# Computational notebook: an antibody Fv against a fatty acid–CoA ligase

The target was a long-chain fatty acid–CoA ligase from Halobacteriales, possibly a single domain of it. The binder was an antibody Fv, with heavy chain (HC) and light chain (LC).

Target sequence: MMNVGGENVYPAEVESLLSAHPSVRDVCVISLPHSIKGAAPVALVIADETSEEEIKQFALNNGPAYAHPRRVLFVPTLPLSGTGKIDRLAAKDIALQHFPDPL

Starting binder sequence: VH: EVQLVESGGGLIQPGGSLRLSCAASGLTISSYAMHWVRQAPGKGLEWVSVLFANGKTFYADSVKGRFTISRNNSKNTLYLQMNSLRAEDTAIYYCARLYELGLDSWGQGTLVTVSS VL: DIQMTQSPSSVSASVGDRVTITCRASQGIDDELAWYQQKPGKAPQLLIYAADSLESGVPPRFSGSGSGTDFTLTITSLQPEDFASYYCQQLSDATSQTFGGGTKVEIK

The predicted pose of the binder on its target:
């Protein structure tokens, strides 16, 4: 769970929403710092040919704007832990390397 | 290229019902968040309701329980069912599409007058 | 709930003047704000989306700025066709007040 400008946003709910997009093969949603809202969703996405703009628009079509991913990072693979689950700390580190400043 | 055309407005007595329609062309309404916005004579804009592509709906407190937003995808038409109408519901009603962070397409509106 | 405060409620200006309209959100809304123009007897038209992005076909004399809680719409050289009402809209939370109260721009 992350708090986005006073609203609770659950990464799993955003992941479920984005997984419905026909080009999305897999997705991991993490929180990054946001200068106004405190935190904001960022999506790491394995997808066929699509764009950040299309993924963000898909989220806006299907849910409130406060929960939409502010950034989408396309990755060839998602990081896995030693147990084979998605490693959310590693995913957040990848996103921070790409987006080092607050959103 | 995008057109939204509202219809179904008219004069109705308090407590009555109307169904507004918004026929769309140049966009597929089931793919977008579609909104109703109203404007009382001489007043500002007031948001009324949204229907998201996934079927979720939200309403302004002033209309909750009385108004229902819906669509018919085969007709590419958005609806607003308005029940238990009150004098304060008198307004021009617009439908609009959310694209990116703005309502980029609007209809020309249909007038609803609730008066004895 | 998010409240939107728009000011001024009206302004009289001459052709060529710079006009600034402000909108304040009661809580932070990032860039989730739009500006609309409405001419008498017509539907609103989108001018600015995402706080500062100019909608296609809108003259470049219009610009939007701000993020967080404080937003402005600027007309850098007022033209006769800019006589209209202007509205801001927060798009962050549809269950809150979404529109500002409006600003009527009158040409002297």
């Amino acid at each position: 769970m992350m708090n986005v400008g006073g609203e609770n946003v659950y990464p799993a709910e955003v992941e479920s929403l984005l997984s419905a997009h026909p080009s999305v093969r897999d997705v991991c949603v993490i929180s990054l710092p946001h200068s106004i809202k405190g935190a904001a969703p960022v999506a790491l996405v394995i997808a066929d040919e699509t764009s950040e703009e299309e993924i963000k628009q898909f989220a806006l079509n299907n849910g409130p704007a406060y929960a939409h991913p502010r950034r989408v990072l396309f990755v060839p693979t998602l990081p896995l832990s030693g147990t084979g689950k998605i490693d959310r700390l590693a995913a957040k580190d990848i996103a921070l390397q790409h987006f080092p400043d607050p959103l | 290229e995008v057109q939204l055309v509202e219809s179904g407005g008219g004069l109705i007595q308090p407590g009555g019902s109307l169904r507004l329609s918004c026929a769309a062309s140049g966009l597929t309404i089931s793919s977008y968040a579609m909104h109703w916005v109203r404007q009382a004579p001489g007043k500002g804009l007031e948001w009324v309701s949204v229907l998201f592509a996934n079927g979720k709906t939200f309403y302004a407190d002033s209309v909750k329980g009385r108004f229902t937003i819906s669509r018919n995808n085969s007709k590419n038409t958005l609806y607003l069912q308005m029940n238990s109408l009150r004098a304060e519901d008198t307004a021009i009603y617009y439908c609009a599409r959310l694209y990116e962070l703005g309502l980029d397409s609007w209809g020309q509106g249909t007038l609803v007058t609730v008066s004895s | 709930d998010i409240q939107m405060t728009q000011s001024p409620s009206s302004v009289s200006a001459s052709v060529g003047d710079r006009v600034t309209i402000t909108c304040r959100a009661s809580q932070g809304i990032d860039d989730e704000l739009a500006w609309y123009q409405q001419k008498p007897g017509k539907a609103p038209q989108l001018l600015i989306y995402a706080a500062d992005s100019l909608e296609s076909g809108v003259p470049p004399r219009f610009s939007g700025s701000g993020s967080g809680t404080d937003f402005t719409l600027t007309i850098t050289s007022l033209q006769p066709e800019d006589f209209a009402s202007y509205y801001c809209q927060q798009l962050s939370d549809a269950t809150s007040q979404t529109f500002g109260g409006g600003t009527k721009v009158e040409i002297k």

Residues are numbered sequentially along each chain. All structures and all effects on binding given here were computed by a prediction model; none was measured in a laboratory.

The site combines a helical stretch (Q57, L60, N61, N62, then A65 and Y66), strand residues V4, E7 and A39, and loops carrying G5, H34, K37, G63, P64, H68 and R70. In the starting model, HC covered the Q57–G63 side: F52 packed on N61, N62 and G63, while N54 hydrogen-bonded to N62. LC faced the basic side, where D30 and E32 formed salt bridges with target R70, and E32 also with K37.

## Trial 1: HC F52P

The mutation replaced F52 in CDR-H2, whose aromatic ring packed on target N61, N62 and G63. The change is predicted to weaken binding severely, so the parent sequence stayed as it was. The model gave no reliable placement for P52, so its contacts cannot be read. Losing the ring's broad surface is a likely cause.

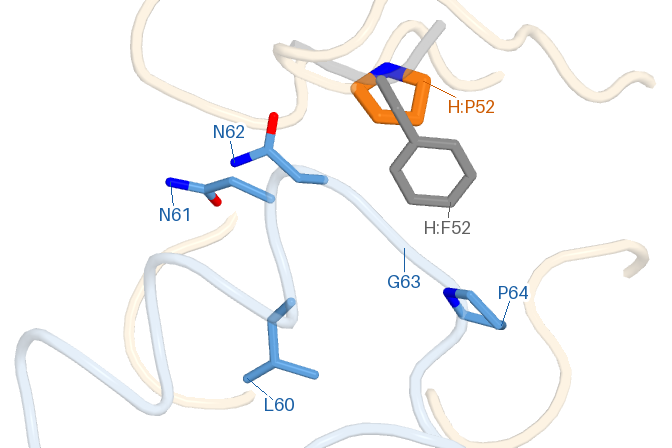
Close-up of HC F52P near target L60, N61, N62, G63 and P64, with the old side chain gray, the new one orange and target residues blue. Each close-up shows one of several predicted models, with close polar atoms joined by dashes; some don't hold up in repeat predictions, and the text doesn't count them.

## Trial 2: HC Y32S + LC D30Y + LC E32F

In CDR-H1, Y32 only grazed target Q57 and N61. In CDR-L1, D30 hydrogen-bonded to H34 and paired with R70, while E32 paired with K37 and R70. Predicted binding was improved, and all three mutations were carried forward. Y30 now packed on V4, G5, I36 and K37, and its side chain hydrogen-bonded to the G5 backbone. F32 packed on K37, A65, Y66 and H68. Aromatic contact may have outweighed the lost salt bridges, but the three changes were not separated.

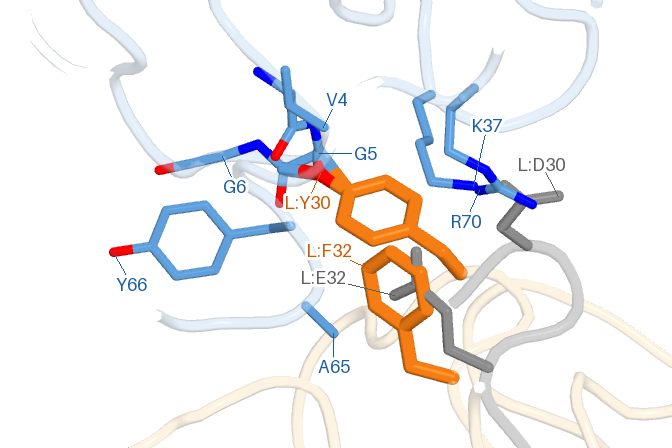
Close-up of LC D30Y and E32F, with target V4, G5, G6, K37, A65, Y66 and R70.

## Trial 3: HC F52N

The same CDR-H2 position, still F52 against N61, N62 and G63, received a small polar side chain. This mutation is predicted to diminish binding severely, and the parent sequence was kept. N52 had no dependable modelled position. N is polar like its target neighbors N61 and N62, but it lacks the ring's surface, which probably mattered more.

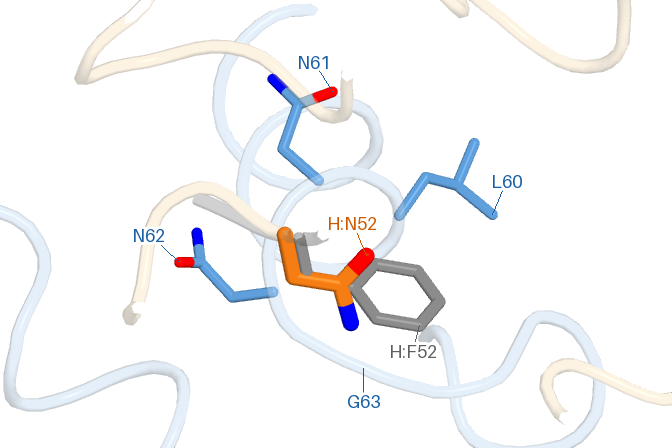
Close-up of HC F52N, with target L60, N61, N62 and G63.

## Trial 4: HC S31H + LC S92Q

S31 in CDR-H1 made a hydrogen bond to N61 through its own backbone. S92 in CDR-L3 lay only lightly against P64, A65 and Y66. Predicted binding was reduced, and neither mutation was kept. H31 retained the backbone bond, and the Q92 side chain gained hydrogen bonds to the backbone of V4 and G5 as well as packing on Y66. The contacts therefore do not explain the loss, and the pair was not separated.

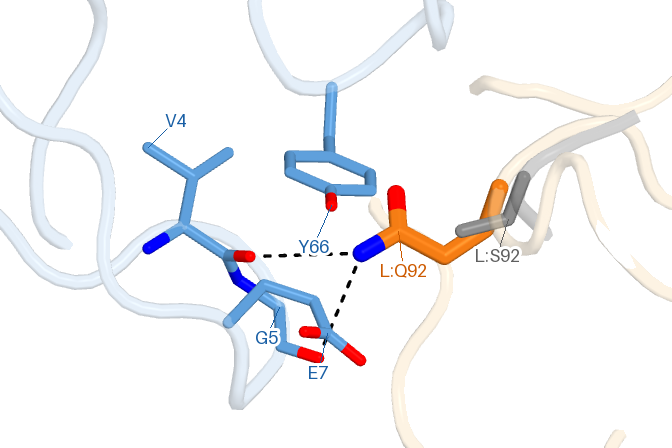
Close-up of LC S92Q, with target V4, G5, E7 and Y66.

## Trial 5: HC S32A

S32, introduced in trial 2, had only slight contact with N61. Predicted binding was essentially unchanged, and the parent sequence kept S32. A32 touched N61 just as lightly. The serine hydroxyl apparently contributed little here, as expected of a side chain with no hydrogen bond to the target.

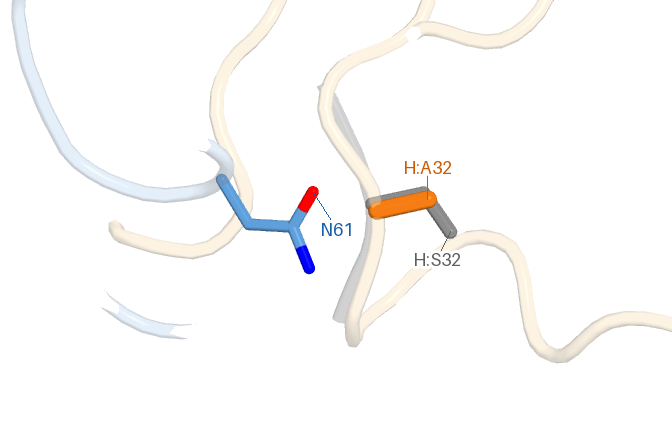
Close-up of HC S32A, with target N61.

## Trial 6: HC A53T + HC N54S

These neighbors sit in CDR-H2. A53 packed on N61 and shared a backbone-to-backbone hydrogen bond with it; N54 packed on N62 and bonded to it through both backbone and side chain. Together the mutations are predicted to weaken binding severely, and both were dropped. Neither new residue could be placed reliably. S is shorter than N and may not reach N62 as well, though T53 could equally be at fault.

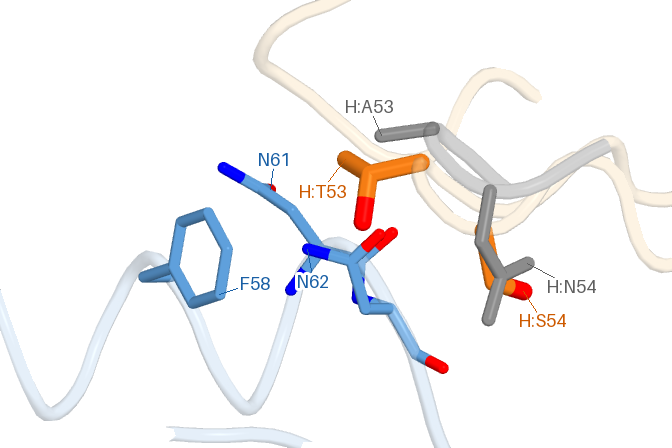
Close-up of HC N54S and A53T, the variant laid onto the earlier design's pose, with target F58, N61 and N62.

## Trial 7: LC Y30W

Y30 packed on V4, G5, I36 and K37, and its side chain hydrogen-bonded to the G5 backbone. With W there, predicted binding was reduced, so Y30 remained in the parent sequence. W30 packed on V4, H34, K37, A40 and R70, but lost the G5 bond and the I36 contact. Both residues are aromatic, so the larger size of W is a plausible reason for the poorer result.

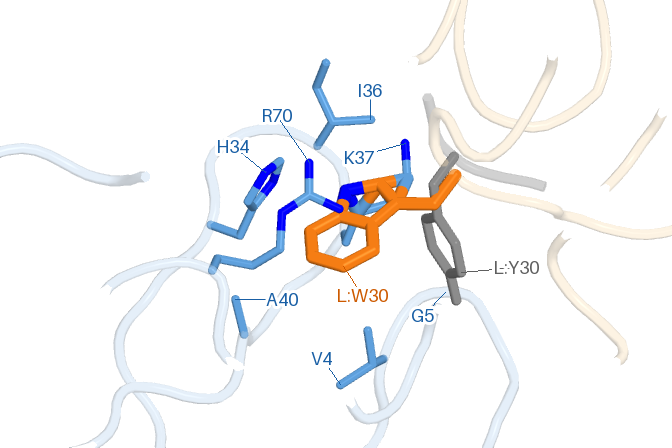
Close-up of LC Y30W, with target V4, G5, H34, I36, K37, A40 and R70.

## Trial 8: HC S32Y

This mutation put the starting design's tyrosine back in place of S32, which made slight contact with N61. It is predicted to weaken binding severely, and S32 was retained. Y32 brushed Q57 and N61, while neighboring A33 lost its backbone hydrogen bond to N61. Since S and A were equivalent here, the bulk of Y is the likely problem.

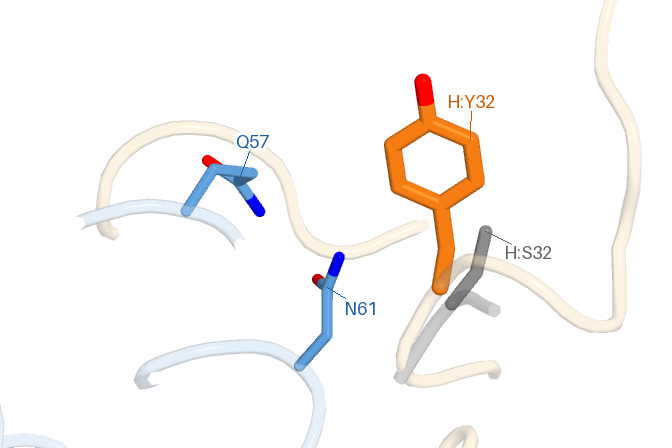
Close-up of HC S32Y, with target Q57 and N61.

## Trial 9: HC F52E

Here F52, packed on N61, N62 and G63, gave way to an acidic side chain. Predicted binding was reduced, though less drastically than with P or N, and the parent sequence was unchanged. E52 packed on N62 alone. The narrower contact again suggests that this position relies on the aromatic surface of F.

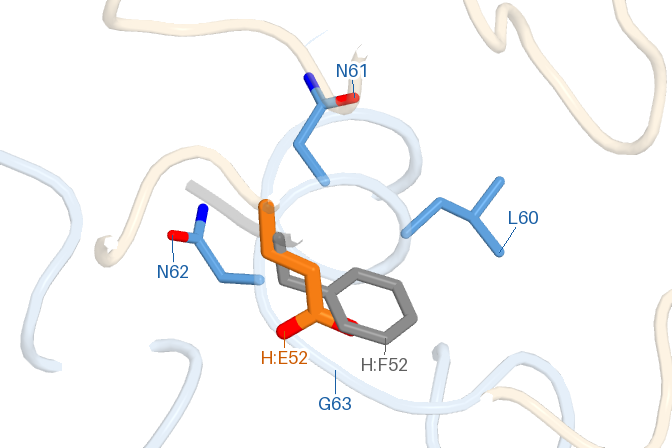
Close-up of HC F52E, with target L60, N61, N62 and G63.

## Trial 10: LC Y30N + LC L91F

Y30 held its contacts with V4, G5, I36 and K37; L91 in CDR-L3 made only slight contact with A65. The pair left predicted binding about where it was, and neither mutation was adopted. N30 kept packing on K37 and hydrogen-bonded to R70, while F91 packed on A65. One change may have offset the other, but the trial cannot show it.

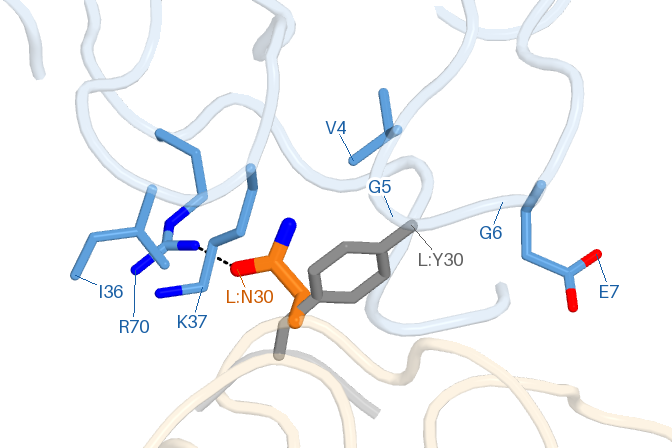
Close-up of LC Y30N, with target V4, G5, G6, E7, I36, K37 and R70.

## Trial 11: LC S92F

S92, lightly touching P64, A65 and Y66, was replaced by an aromatic residue. This single mutation is predicted to strengthen binding, and F92 joined the parent sequence. F92 packed on V4, G5, E7 and Y66, with a backbone-to-backbone hydrogen bond to Y66. Its large aromatic surface probably helped. The gain came even though A33 in HC lost its backbone bond to N61 and D93 in LC came near the like-charged E7.

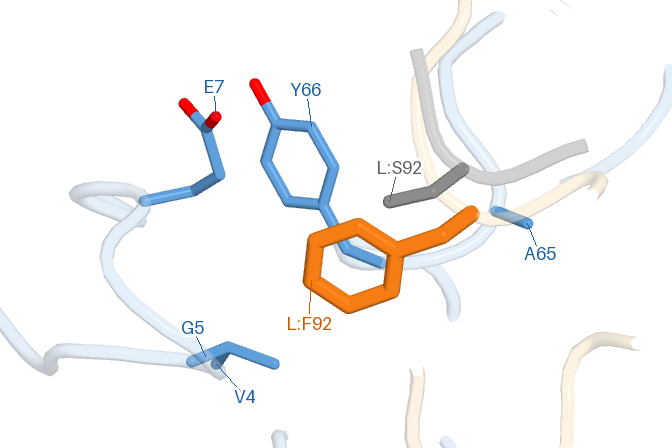
Close-up of LC S92F, with target V4, G5, E7, A65 and Y66.

## Trial 12: HC K56I + LC S96N

K56 in CDR-H2 and S96 in CDR-L3 had no steady contact with the target. Together, their replacements are predicted to diminish binding severely, and the parent sequence stood. Neither new residue touched the target. Y30 shifted, losing V4, H34 and its bond to the A39 backbone while regaining K37. Why is unclear, and the two mutations were not separated.

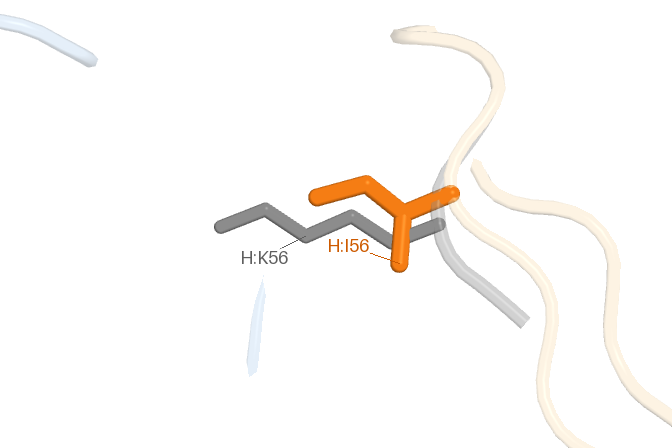
Close-up of HC K56I, with no target residue close enough to be drawn.

## Trial 13: HC A53N + HC L98M + LC D31Q

A53 packed on N61 and shared a backbone bond with it, L98 in CDR-H3 packed on L60, and D31 in CDR-L1 formed a salt bridge with R70. The combination is predicted to weaken binding severely, so all three were discarded. The model offered no trustworthy contacts for the new residues. Uncharged Q cannot replace the D31 salt bridge, but its share of the loss is unknown.

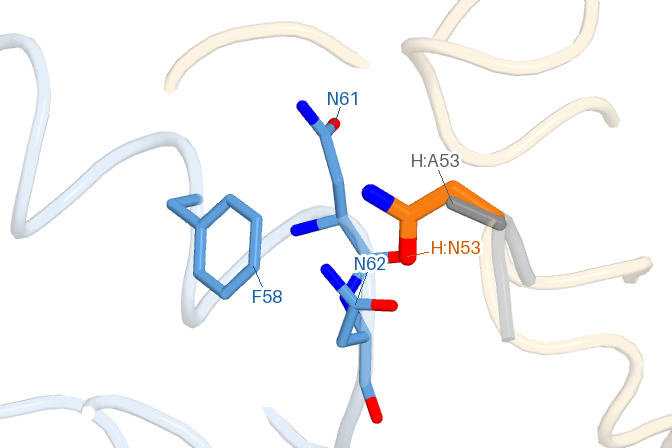
Close-up of HC A53N, the variant laid onto the earlier design's pose, with target F58, N61 and N62.

## Trial 14: LC F32T + LC A94Y

F32 packed on A65, Y66, H68 and R70, and A94 in CDR-L3 packed on P64. Predicted binding was severely reduced, and both original residues were kept. T32 barely met A65, whereas Y94 packed on G63 and P64. Loss of the F32 aromatic surface is the likelier cause, but a cost from Y94 cannot be excluded.

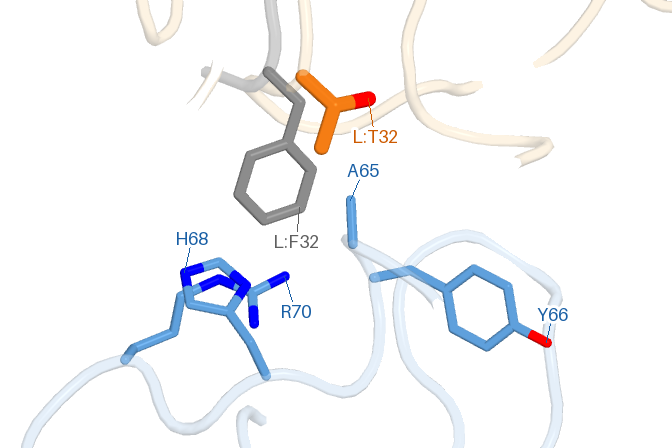
Close-up of LC F32T, with target A65, Y66, H68 and R70.

## Trial 15: HC K56I + LC A94S

K56I returned, this time paired with a small polar replacement for A94, which packed on P64. K56 still had no steady target contact. The pair is predicted to boost binding, and both mutations entered the parent sequence. I56 remained clear of the target. The S94 side chain hydrogen-bonded to the A65 backbone, and T95 took up packing on P64. The new polar contact may have helped, though K56I was not tested alone.

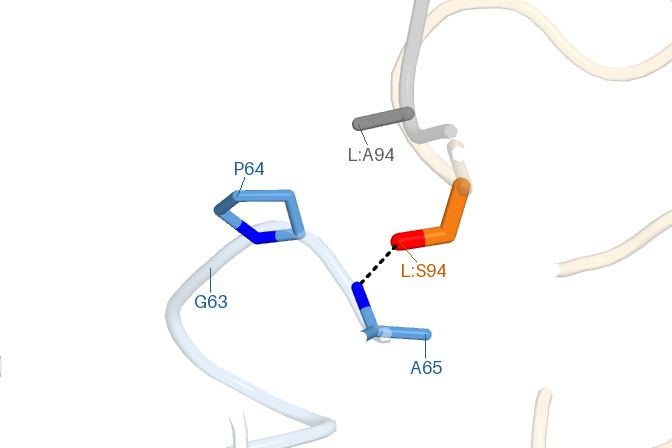
Close-up of LC A94S, with target G63, P64 and A65.

## Trial 16: HC L101F + LC G28A + LC L91R

L101 in CDR-H3 packed on L60; G28 and L91 only skimmed G5 and A65, respectively. This set is predicted to weaken binding severely, and none of it was retained. No dependable contacts emerged for the new residues. R91 would add positive charge to the chain that faces K37 and R70, a possible cost, but the trial does not isolate it.

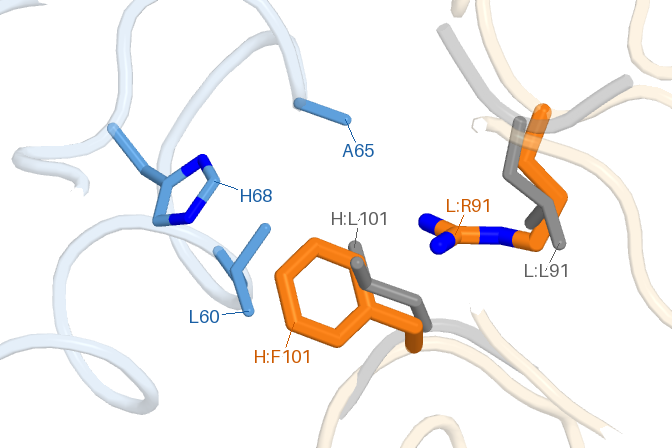
Close-up of HC L101F and LC L91R, with target L60, A65 and H68.

## Trial 17: HC L98P + HC E100S + LC T95S

L98 and E100 in CDR-H3 each made a backbone hydrogen bond to Q57, and T95 in CDR-L3 packed on P64. Predicted binding was severely reduced, leaving the parent sequence intact. P98 kept its Q57 bond and packed on L60, but S100 lost its own, and S95 had no steady contact. L101 moved from L60 to A65, and Q27 in LC lost its bond to the G5 backbone. No single mutation can be blamed.

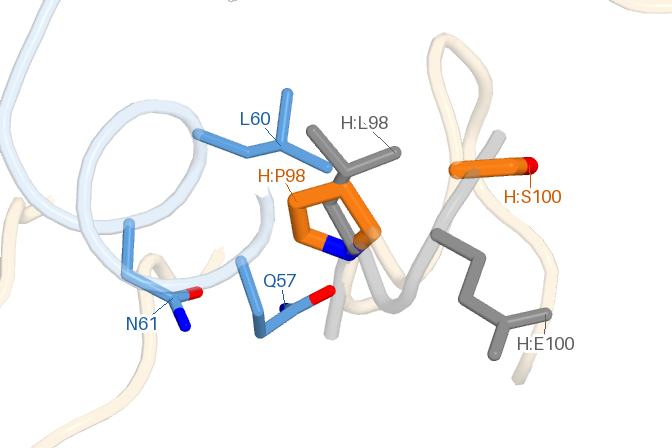
Close-up of HC L98P and E100S, with target Q57, L60 and N61.

## Trial 18: HC E100Q + LC Y30D + LC F92A

E100 bonded to Q57 through its backbone. Y30 packed on V4, G5, H34 and I36 with side-chain bonds to the G5 and A39 backbones, and F92 packed on V4, G5, E7 and Y66. The trio is predicted to diminish binding severely and was rejected. Q100 kept the Q57 bond and added one to E53, and D30 formed salt bridges with K37 and R70, but A92 barely reached Y66. Lost aromatic surface probably outweighed the new charge pairing.

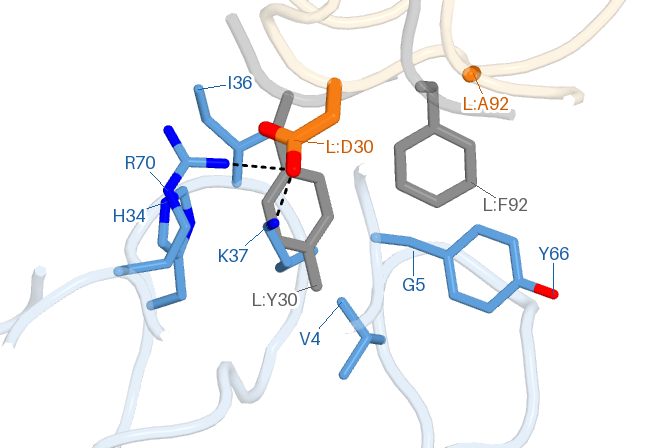
Close-up of LC Y30D and F92A, with target V4, G5, H34, I36, K37, Y66 and R70.

## The final design

The best design overall was the one from trial 15. It carried HC Y32S and K56I with LC D30Y, E32F, S92F and A94S, and its predicted binding was far stronger than that of the start.

Final binder sequence: VH: EVQLVESGGGLIQPGGSLRLSCAASGLTISSSAMHWVRQAPGKGLEWVSVLFANGITFYADSVKGRFTISRNNSKNTLYLQMNSLRAEDTAIYYCARLYELGLDSWGQGTLVTVSS VL: DIQMTQSPSSVSASVGDRVTITCRASQGIYDFLAWYQQKPGKAPQLLIYAADSLESGVPPRFSGSGSGTDFTLTITSLQPEDFASYYCQQLFDSTSQTFGGGTKVEIK

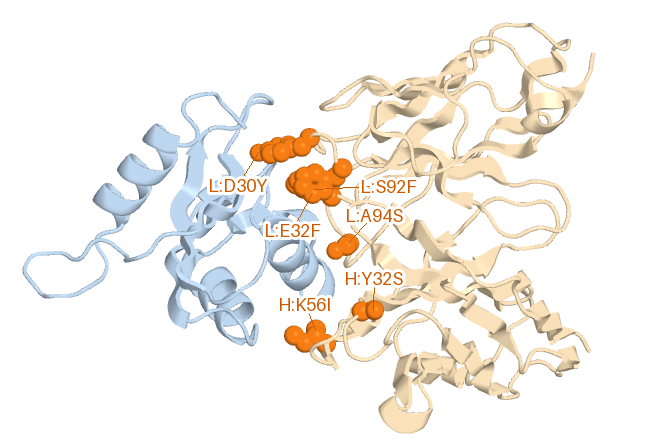
The whole final complex, target pale blue and binder pale orange, with side chains that differ from the start as orange spheres.

## What this target wants from a binder

The predictions favor an aromatic anchor at each end of the interface. On HC, F52 should stay against N61, N62 and G63: P, N and E were all predicted to be worse. HC 32 needs a small side chain, since S and A were equivalent and Y was severely worse. A53 and N54 are best left alone, although their replacements were tested only in combinations. The same caution applies to L98, E100 and L101 around Q57 and L60.

On LC, F92 has the clearest support, as it improved the prediction alone by covering V4, G5, E7 and Y66. F32 appears to suit A65, Y66, H68 and R70, but both trials there included other changes. Y30 is favored over the larger W, while N, paired with L91F, was about equal, so tyrosine is not strictly required. At LC 94, small S may add a hydrogen bond to A65, though its gain came together with K56I.

The basic residues K37 and R70 invite acidic partners, and D31 still pairs with R70 in the final model. Yet the predictions do not favor giving up aromatic contact at LC 30 and 32 for more charge. Best avoided are bulk at HC 32, loss of the ring at HC 52, and several simultaneous changes to the loops that hold Q57, N61 and N62.